User: The target is a bacterial PilZ domain-containing protein: MSKIEKRKHHRIDSLNLSYLCVNENNEVVKQGMGRTLNVSESGILLETVFPLKKNLSLSISIGLEDDLVDIQGKVIHCRTGQKKRFETGIEFVDINKAALVILQRFVDFFLKSQKSV
The starting minibinder is: SEEEERLRREIREAIRQAYRIIDEELREEQQQVARLYVEKIHRLAGGILTLEEAVDLLGQLLEMLREQVQ

In silico complex, binder last:
């Protein structure tokens, strides 16, 4: 029996990483990596070590297995979390059909990983 | 320029370190997604990302990879 199977049936060890890119006037003004705290078909809650202002527009790359998909979003809110981290709610905008399929798979994967914890 | 060449060397070194962690320490099911992020940052460097921004982003990725393998 593998070490993975001996964990509490609980965690699917995923990277839960997202790359984001903030743009102003067609220029990149901020980019970084974040951790997905929650996700749905309409938005994502990211944890980062930097804050993001409300109403900023950004692009998020979400990865699942062999796919990366870029989704446009807008910052709805940002709050200070634990350990000087920030939690940012982002609403997805203008999701095309192909990206939605990949996003739906990511949401399903994320929900399964949370229930297995 | 001299600074540009220095930044490109930093990018190559960071990418080398990332692939080492991915190939040698990261779990198999995580390796391909990690490679996609490295490749994406590398492709964007010098275009959408300035070289300084690419160095910074690779540093953040490296830190997250190191945390993942602890």
């Amino acid at each position: 029996m593998s070490k993975i199977e001996k964990r509490k049936h609980h965690r699917i060890d995923s990277l839960n990483l997202s790359y984001l890119c903030v743009n102003e006037n067609n220029e990149v003004v901020k980019q970084g990596m974040g951790r997905t705290l929650n996700v749905s078909e309409s938005g994502i809650l990211l944890e980062t070590v930097f804050p993001l202002k409300k109403n900023l527009s950004l692009s998020i790359s979400i990865g699942l297995e062999d796919d990366l998909v870029d989704i446009q979003g807008k910052v709805i809110h940002c709050r200070t979390g634990q350990k000087k981290r920030f939690e940012t709610g982002i609403e997805f905008v203008d999701i095309n059909k192909a990206a939605l399929v990949i996003l739906q798979r990511f949401v399903d994967f994320f929900l399964k990983s949370q229930k297995s914890v | 320029s001299e600074e540009e060449e220095r930044l490109r060397r930093e990018i190559r070194e960071a990418i080398r370190q990332a692939y080492r962690i991915i190939d040698e320490e990261l779990r198999e099911e995580q390796q391909q997604v990690a490679r996609l992020y490295v490749e994406k940052i590398h492709r964007l460097a010098g275009g959408i990302l300035t070289l300084e921004e690419a160095v910074d982003l690779l540093g953040q990725l490296l830190e997250m990879l190191r945390e993942q393998v602890q």

Expert: All structures and binding effects here are computed predictions, not measurements.

User: Is the binder likely to gain or lose affinity with Arg27Pro+Ala34Tyr?

Expert: The binder's loop residue Arg27 forms a salt bridge with target Asp13, and Ala34, on helix 2, grazes target Leu15. A gain is predicted, making this the working design. Pro27 has no lasting contact, but Tyr34 rests against target Leu17, and burying more surface may outweigh the lost bridge.

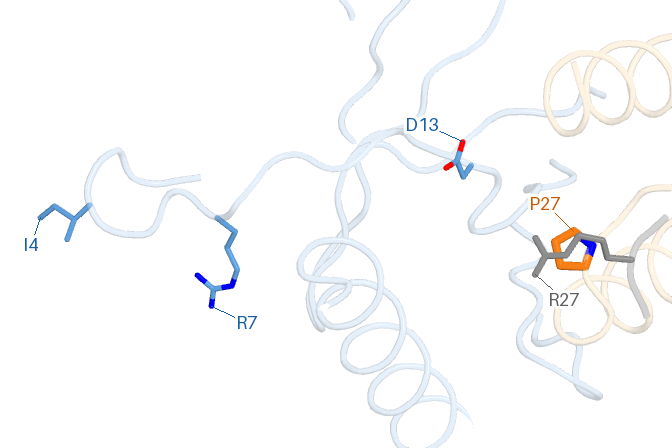
Arg27Pro near target Asp13, with the old side chain gray, the new one orange and target residues blue. Throughout, dashed lines are the polar contacts of just the one model drawn; the text counts only contacts that most of the models share.

User: Characterise the effect of Gln32Asn+Met64Tyr.

Expert: Gln32, on helix 2, touches target Asp66; Met64, on helix 3, covers target Leu17 and Met33 through Arg35. The predicted effect is neutral, so neither is kept. Asn32 hydrogen-bonds to target Asp66 and Tyr64 to the target's Glu47 backbone, perhaps offset by binder Glu67 losing its bridge to target Arg35.

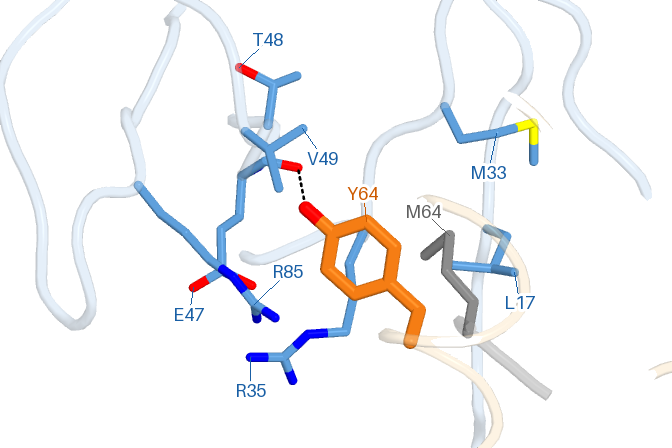
Met64Tyr among target Met33, Arg35 and Glu47.

User: Does Leu36Tyr+Met64His lose or gain affinity?

Expert: Leu36, on helix 2, lies along target Asp66 through Leu68, and Met64 covers the target's Met33 patch. Predicted affinity falls sharply. No reliable binding mode emerges, so contacts cannot explain why.

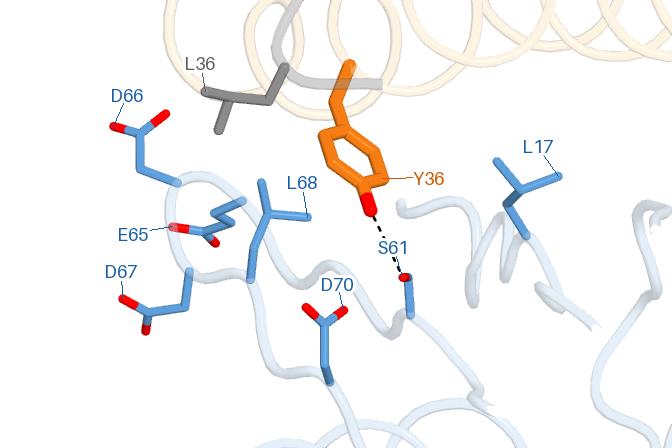
Leu36Tyr beside target Asp66, Asp67 and Leu68.

User: Assess Tyr37Trp+Glu67Trp.

Expert: Tyr37, on helix 2, hydrogen-bonds to the target backbone at Leu17, Ser61 and Gly63; Glu67, on helix 3, pairs with target Arg35 and Arg85. This variant is expected to lose affinity. Its placement is uncertain, though tryptophan supplies neither the hydroxyl nor the negative charge of the residues it replaces.

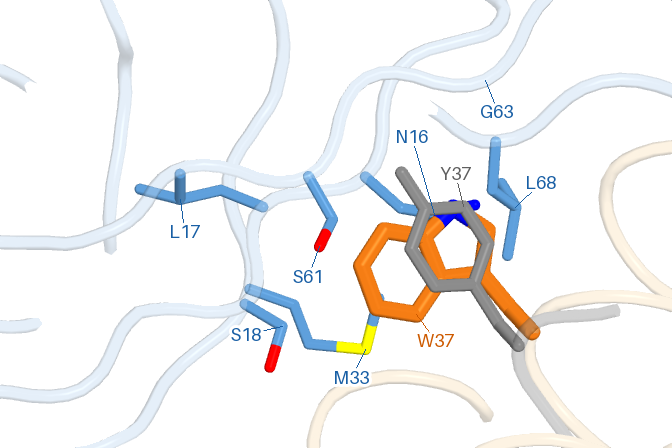
Tyr37Trp among target Leu17, Ser61 and Gly63.

User: How does Tyr37His+Leu57Ala affect binding?

Expert: Besides its backbone bonds, Tyr37 touches target Tyr19 and Met33, as does Leu57 on helix 3. Predicted binding is about unaltered, and the working design stays. His37 occupies the same site without those bonds, and Ala57 hardly reaches the target. New hydrogen bonds elsewhere, to target Asp66 and Gln31, may compensate.

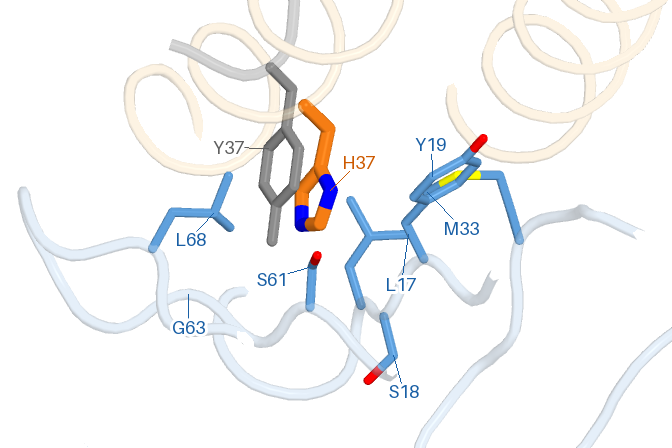
Tyr37His among target Ser18, Tyr19 and Met33.

User: Tell me whether Val33Ile+Asp56Leu loses or gains affinity.

Expert: Val33, on helix 2, sits against target Gly63; Asp56, on helix 3, brushes target Gln31. It loses a great deal of predicted affinity. The complex cannot be modelled confidently, so crowding against the glycine is only a guess.

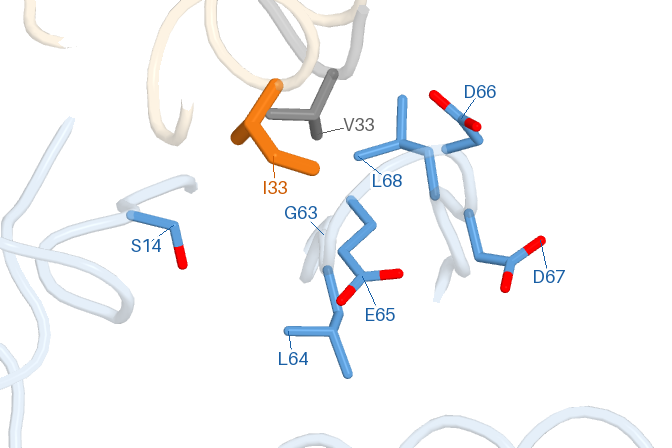
Val33Ile beside target Gly63, Leu64 and Glu65.

User: Is a gain or a loss likely with Glu29Arg+Leu61Phe?

Expert: Glu29, on helix 2, has no stable partner; Leu61, on helix 3, touches target Met33. A gain is predicted, and both mutations join the working design. Arg29 just reaches target Glu65, while Phe61 keeps the methionine contact. The ring may pack better there, and a positive charge may suit the acidic target loops.

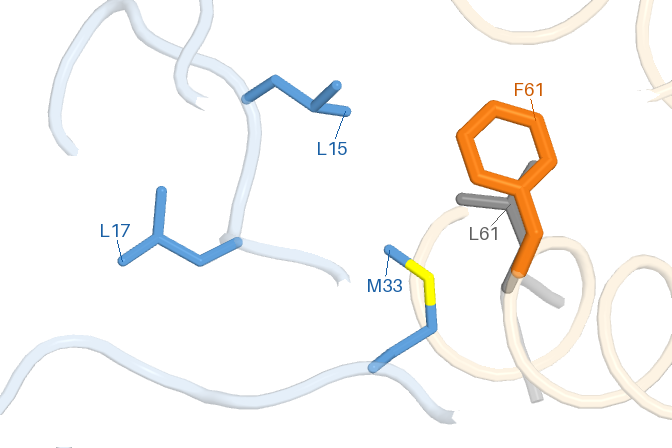
Leu61Phe near target Leu15, Leu17 and Met33.

User: Characterise Gln30Ser+Gln60Trp.

Expert: Gln30, on helix 2, hydrogen-bonds to target Asp13, and Gln60, on helix 3, to the target backbone at Gln31 and Met33. The prediction is strongly unfavourable, with no dependable bound structure. Possibly serine is too short, or tryptophan cannot replace an amide that both donates and accepts hydrogen bonds.

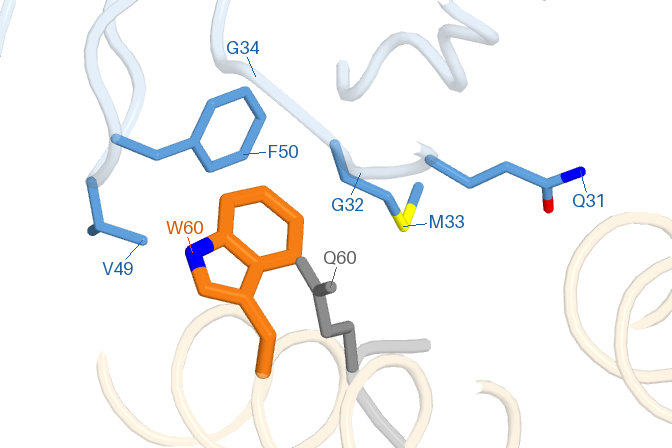
Gln60Trp beside target Gln31, Gly32 and Met33.

User: Does Gln30Met+Leu36Ile lose or gain?

Expert: Gln30 bonds to target Asp13, and Leu36 leans on target Leu68. It loses predicted affinity. Ile36 keeps its contact, while Met30 shifts to target Ile12 and Leu15. That nonpolar packing may not repay the lost hydrogen bond.

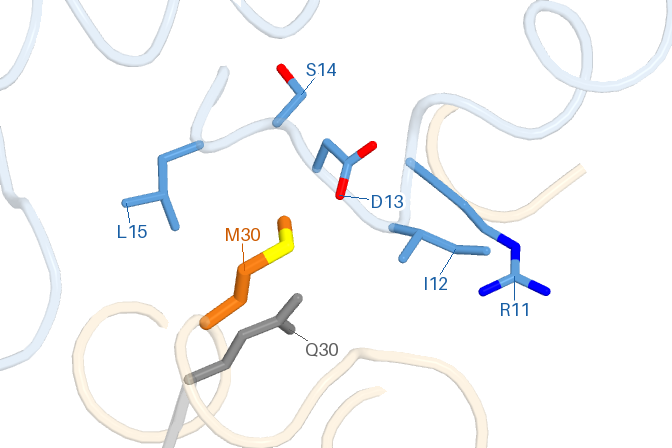
Gln30Met near target Ile12, Asp13 and Leu15.

User: Assess Tyr37Phe+Asp56Met.

Expert: In the working design, Tyr37 hydrogen-bonds to target Ser18, and Asp56 to target Gln31. A loss of affinity is expected. Phe37 nestles among target Leu17, Ser61 and Leu68, and Met56 touches target Gln31. Both hydrogen bonds vanish, suggesting that at least one site prefers a polar group.

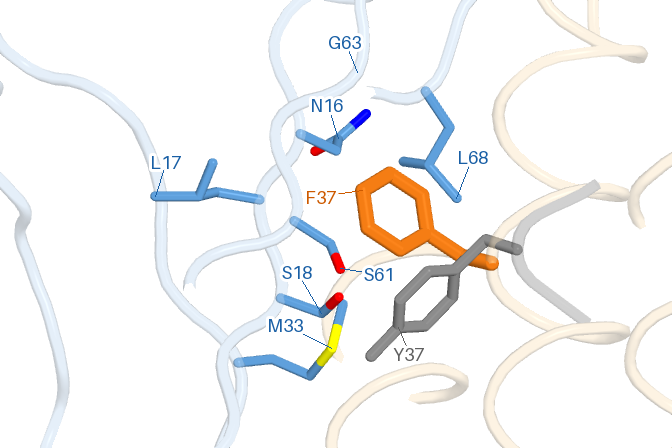
Tyr37Phe among target Leu17, Ser18 and Leu68.

User: What is the effect of Tyr37His+Glu53Gln?

Expert: Tyr37 bonds to target Ser18; Glu53, on helix 3, rests against target Val28 and Gln31. The effect is favourable: predicted binding improves, and this becomes the working design. His37 retains the serine bond, while Gln53 adds hydrogen bonds to target Gln31 and the Val28 backbone. Unlike glutamate, its amide can donate to a backbone carbonyl, which may help, although neither mutation is tested alone.

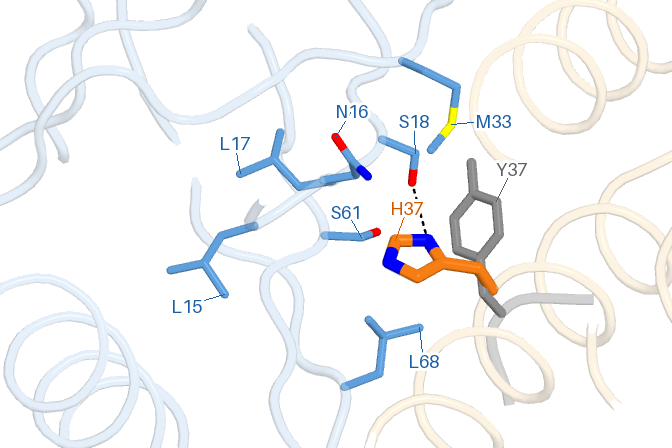
Tyr37His among target Ser18, Ser61 and Leu68.

User: Does His37Tyr+Asp56Gln lose or gain affinity?

Expert: His37 bonds to target Ser18, and Asp56 to target Gln31. It loses predicted affinity. Gln56 keeps its bond, but Tyr37 only touches the serine, and binder Gln60 loses one bond to the target backbone. The smaller histidine may fit this version of the interface better.

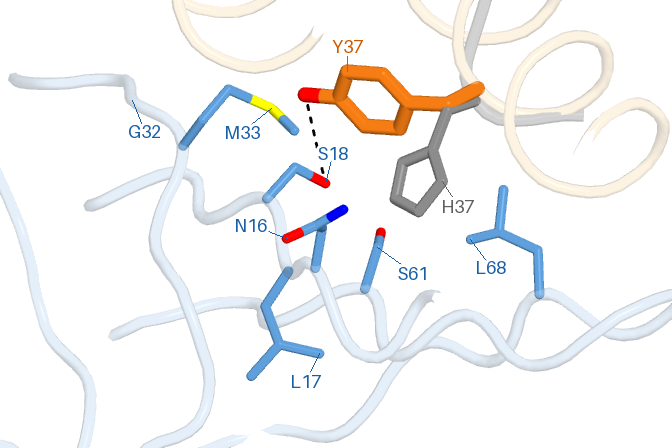
His37Tyr near target Leu17, Ser18 and Ser61.

User: Is Leu44Met+Leu49Tyr likely to gain or lose?

Expert: Leu44, on helix 2, skims target Leu20; Leu49, in a loop, meets target Val28. A large loss is predicted. Met44 finds no steady partner, Tyr49 moves to target Leu20, and binder His37 loses target Ser18. The bulkier loop residue may nudge the binder out of position.

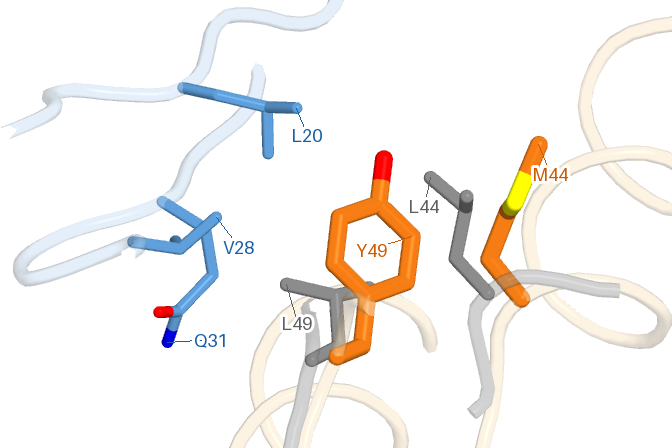
Leu44Met+Leu49Tyr near target Leu20, Val28 and Gln31.

User: Characterise Leu49Lys+Asp56Arg.

Expert: Leu49 touches target Val28, and Asp56 bonds to target Gln31. This is very unfavourable: modelled binding suffers badly. Lys49 only grazes target Glu27, and Arg56 holds nothing steadily. Giving up both a hydrophobic contact and a hydrogen bond plausibly explains it.

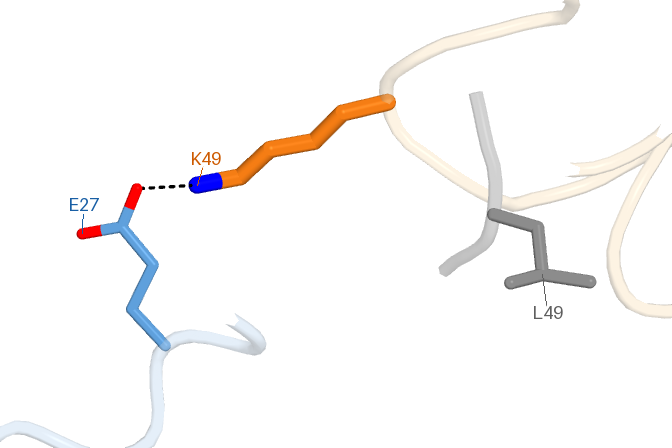
Leu49Lys near target Glu27, with the old binder overlaid on the new pose.

User: Tell me whether Lys40Tyr+Gln53Tyr loses or gains.

Expert: Lys40, on helix 2, forms a salt bridge with target Asp70 and a hydrogen bond with Ser61; Gln53 bonds to target Val28 and Gln31. Predicted affinity drops steeply. No trustworthy arrangement emerges, but tyrosine lacks lysine's charge and may be too bulky for either site.

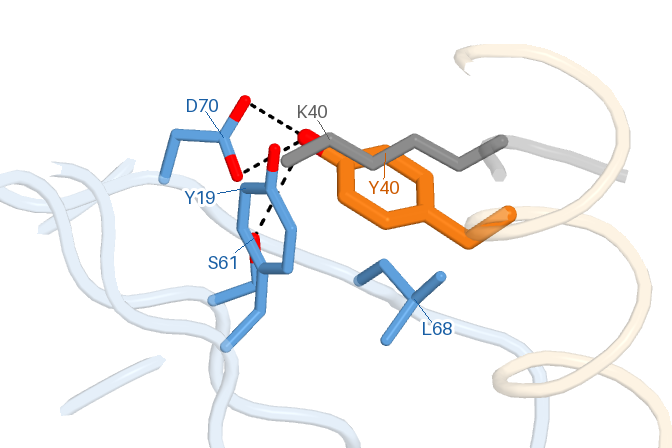
Lys40Tyr beside target Ser61, Leu68 and Asp70.

User: Assess Leu36Asn+Phe61Ser.

Expert: Leu36 lies along target Asp66 through Leu68, and Phe61 against target Met33. This trial is expected to lose affinity. Asn36 and Ser61 scarcely reach those surfaces, probably sacrificing hydrophobic packing.

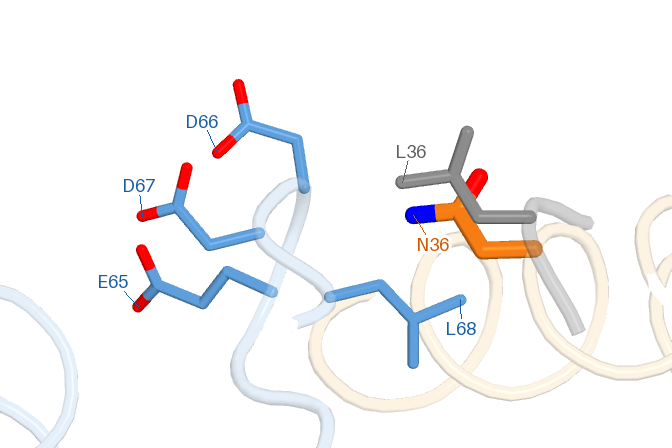
Leu36Asn beside target Glu65, Asp66 and Leu68.

User: Which design is best overall?

Expert: The working design carrying Arg27Pro+Glu29Arg+Ala34Tyr+Tyr37His+Glu53Gln+Leu61Phe is predicted to bind far better than the start: SEEEERLRREIREAIRQAYRIIDEELPERQQQVYRLHVEKIHRLAGGILTLEQAVDLLGQFLEMLREQVQ

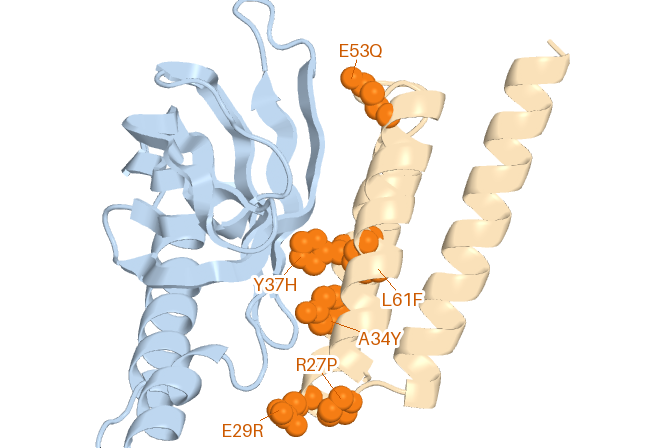
The final complex, with the target pale blue, the binder pale orange and side chains that differ from the start as orange spheres.

User: What does this target want from a binder?

Expert: The predictions favour two helices that combine hydrophobic packing with hydrogen bonds along the target's strands. Because mutations come in pairs, individual preferences remain inferences.

On binder helix 2, they favour compact Val33 against target Gly63, nonpolar Leu36 on target Leu68, His37 bonding to target Ser18, and positive Lys40 facing target Asp70. In the final model, binder Arg29 and Gln30 also engage target Asp13, and Tyr34 bonds to target Asn16.

On helix 3, they favour amides at 53 and 60 to bond with the target backbone, Asp56 beside target Gln31, and negative Glu67 near target Arg85. Hydrophobic binder residues Leu57, Phe61 and Met64 surround target Met33, while the loop's Leu49 covers target Val28.

They disfavour pairs that put large aromatics at binder positions 36, 40, 49, 53, 60 or 67, remove the hydrogen-bonding groups at 30 or 56, or replace the nonpolar side chains at 36, 49 or 61 with polar ones.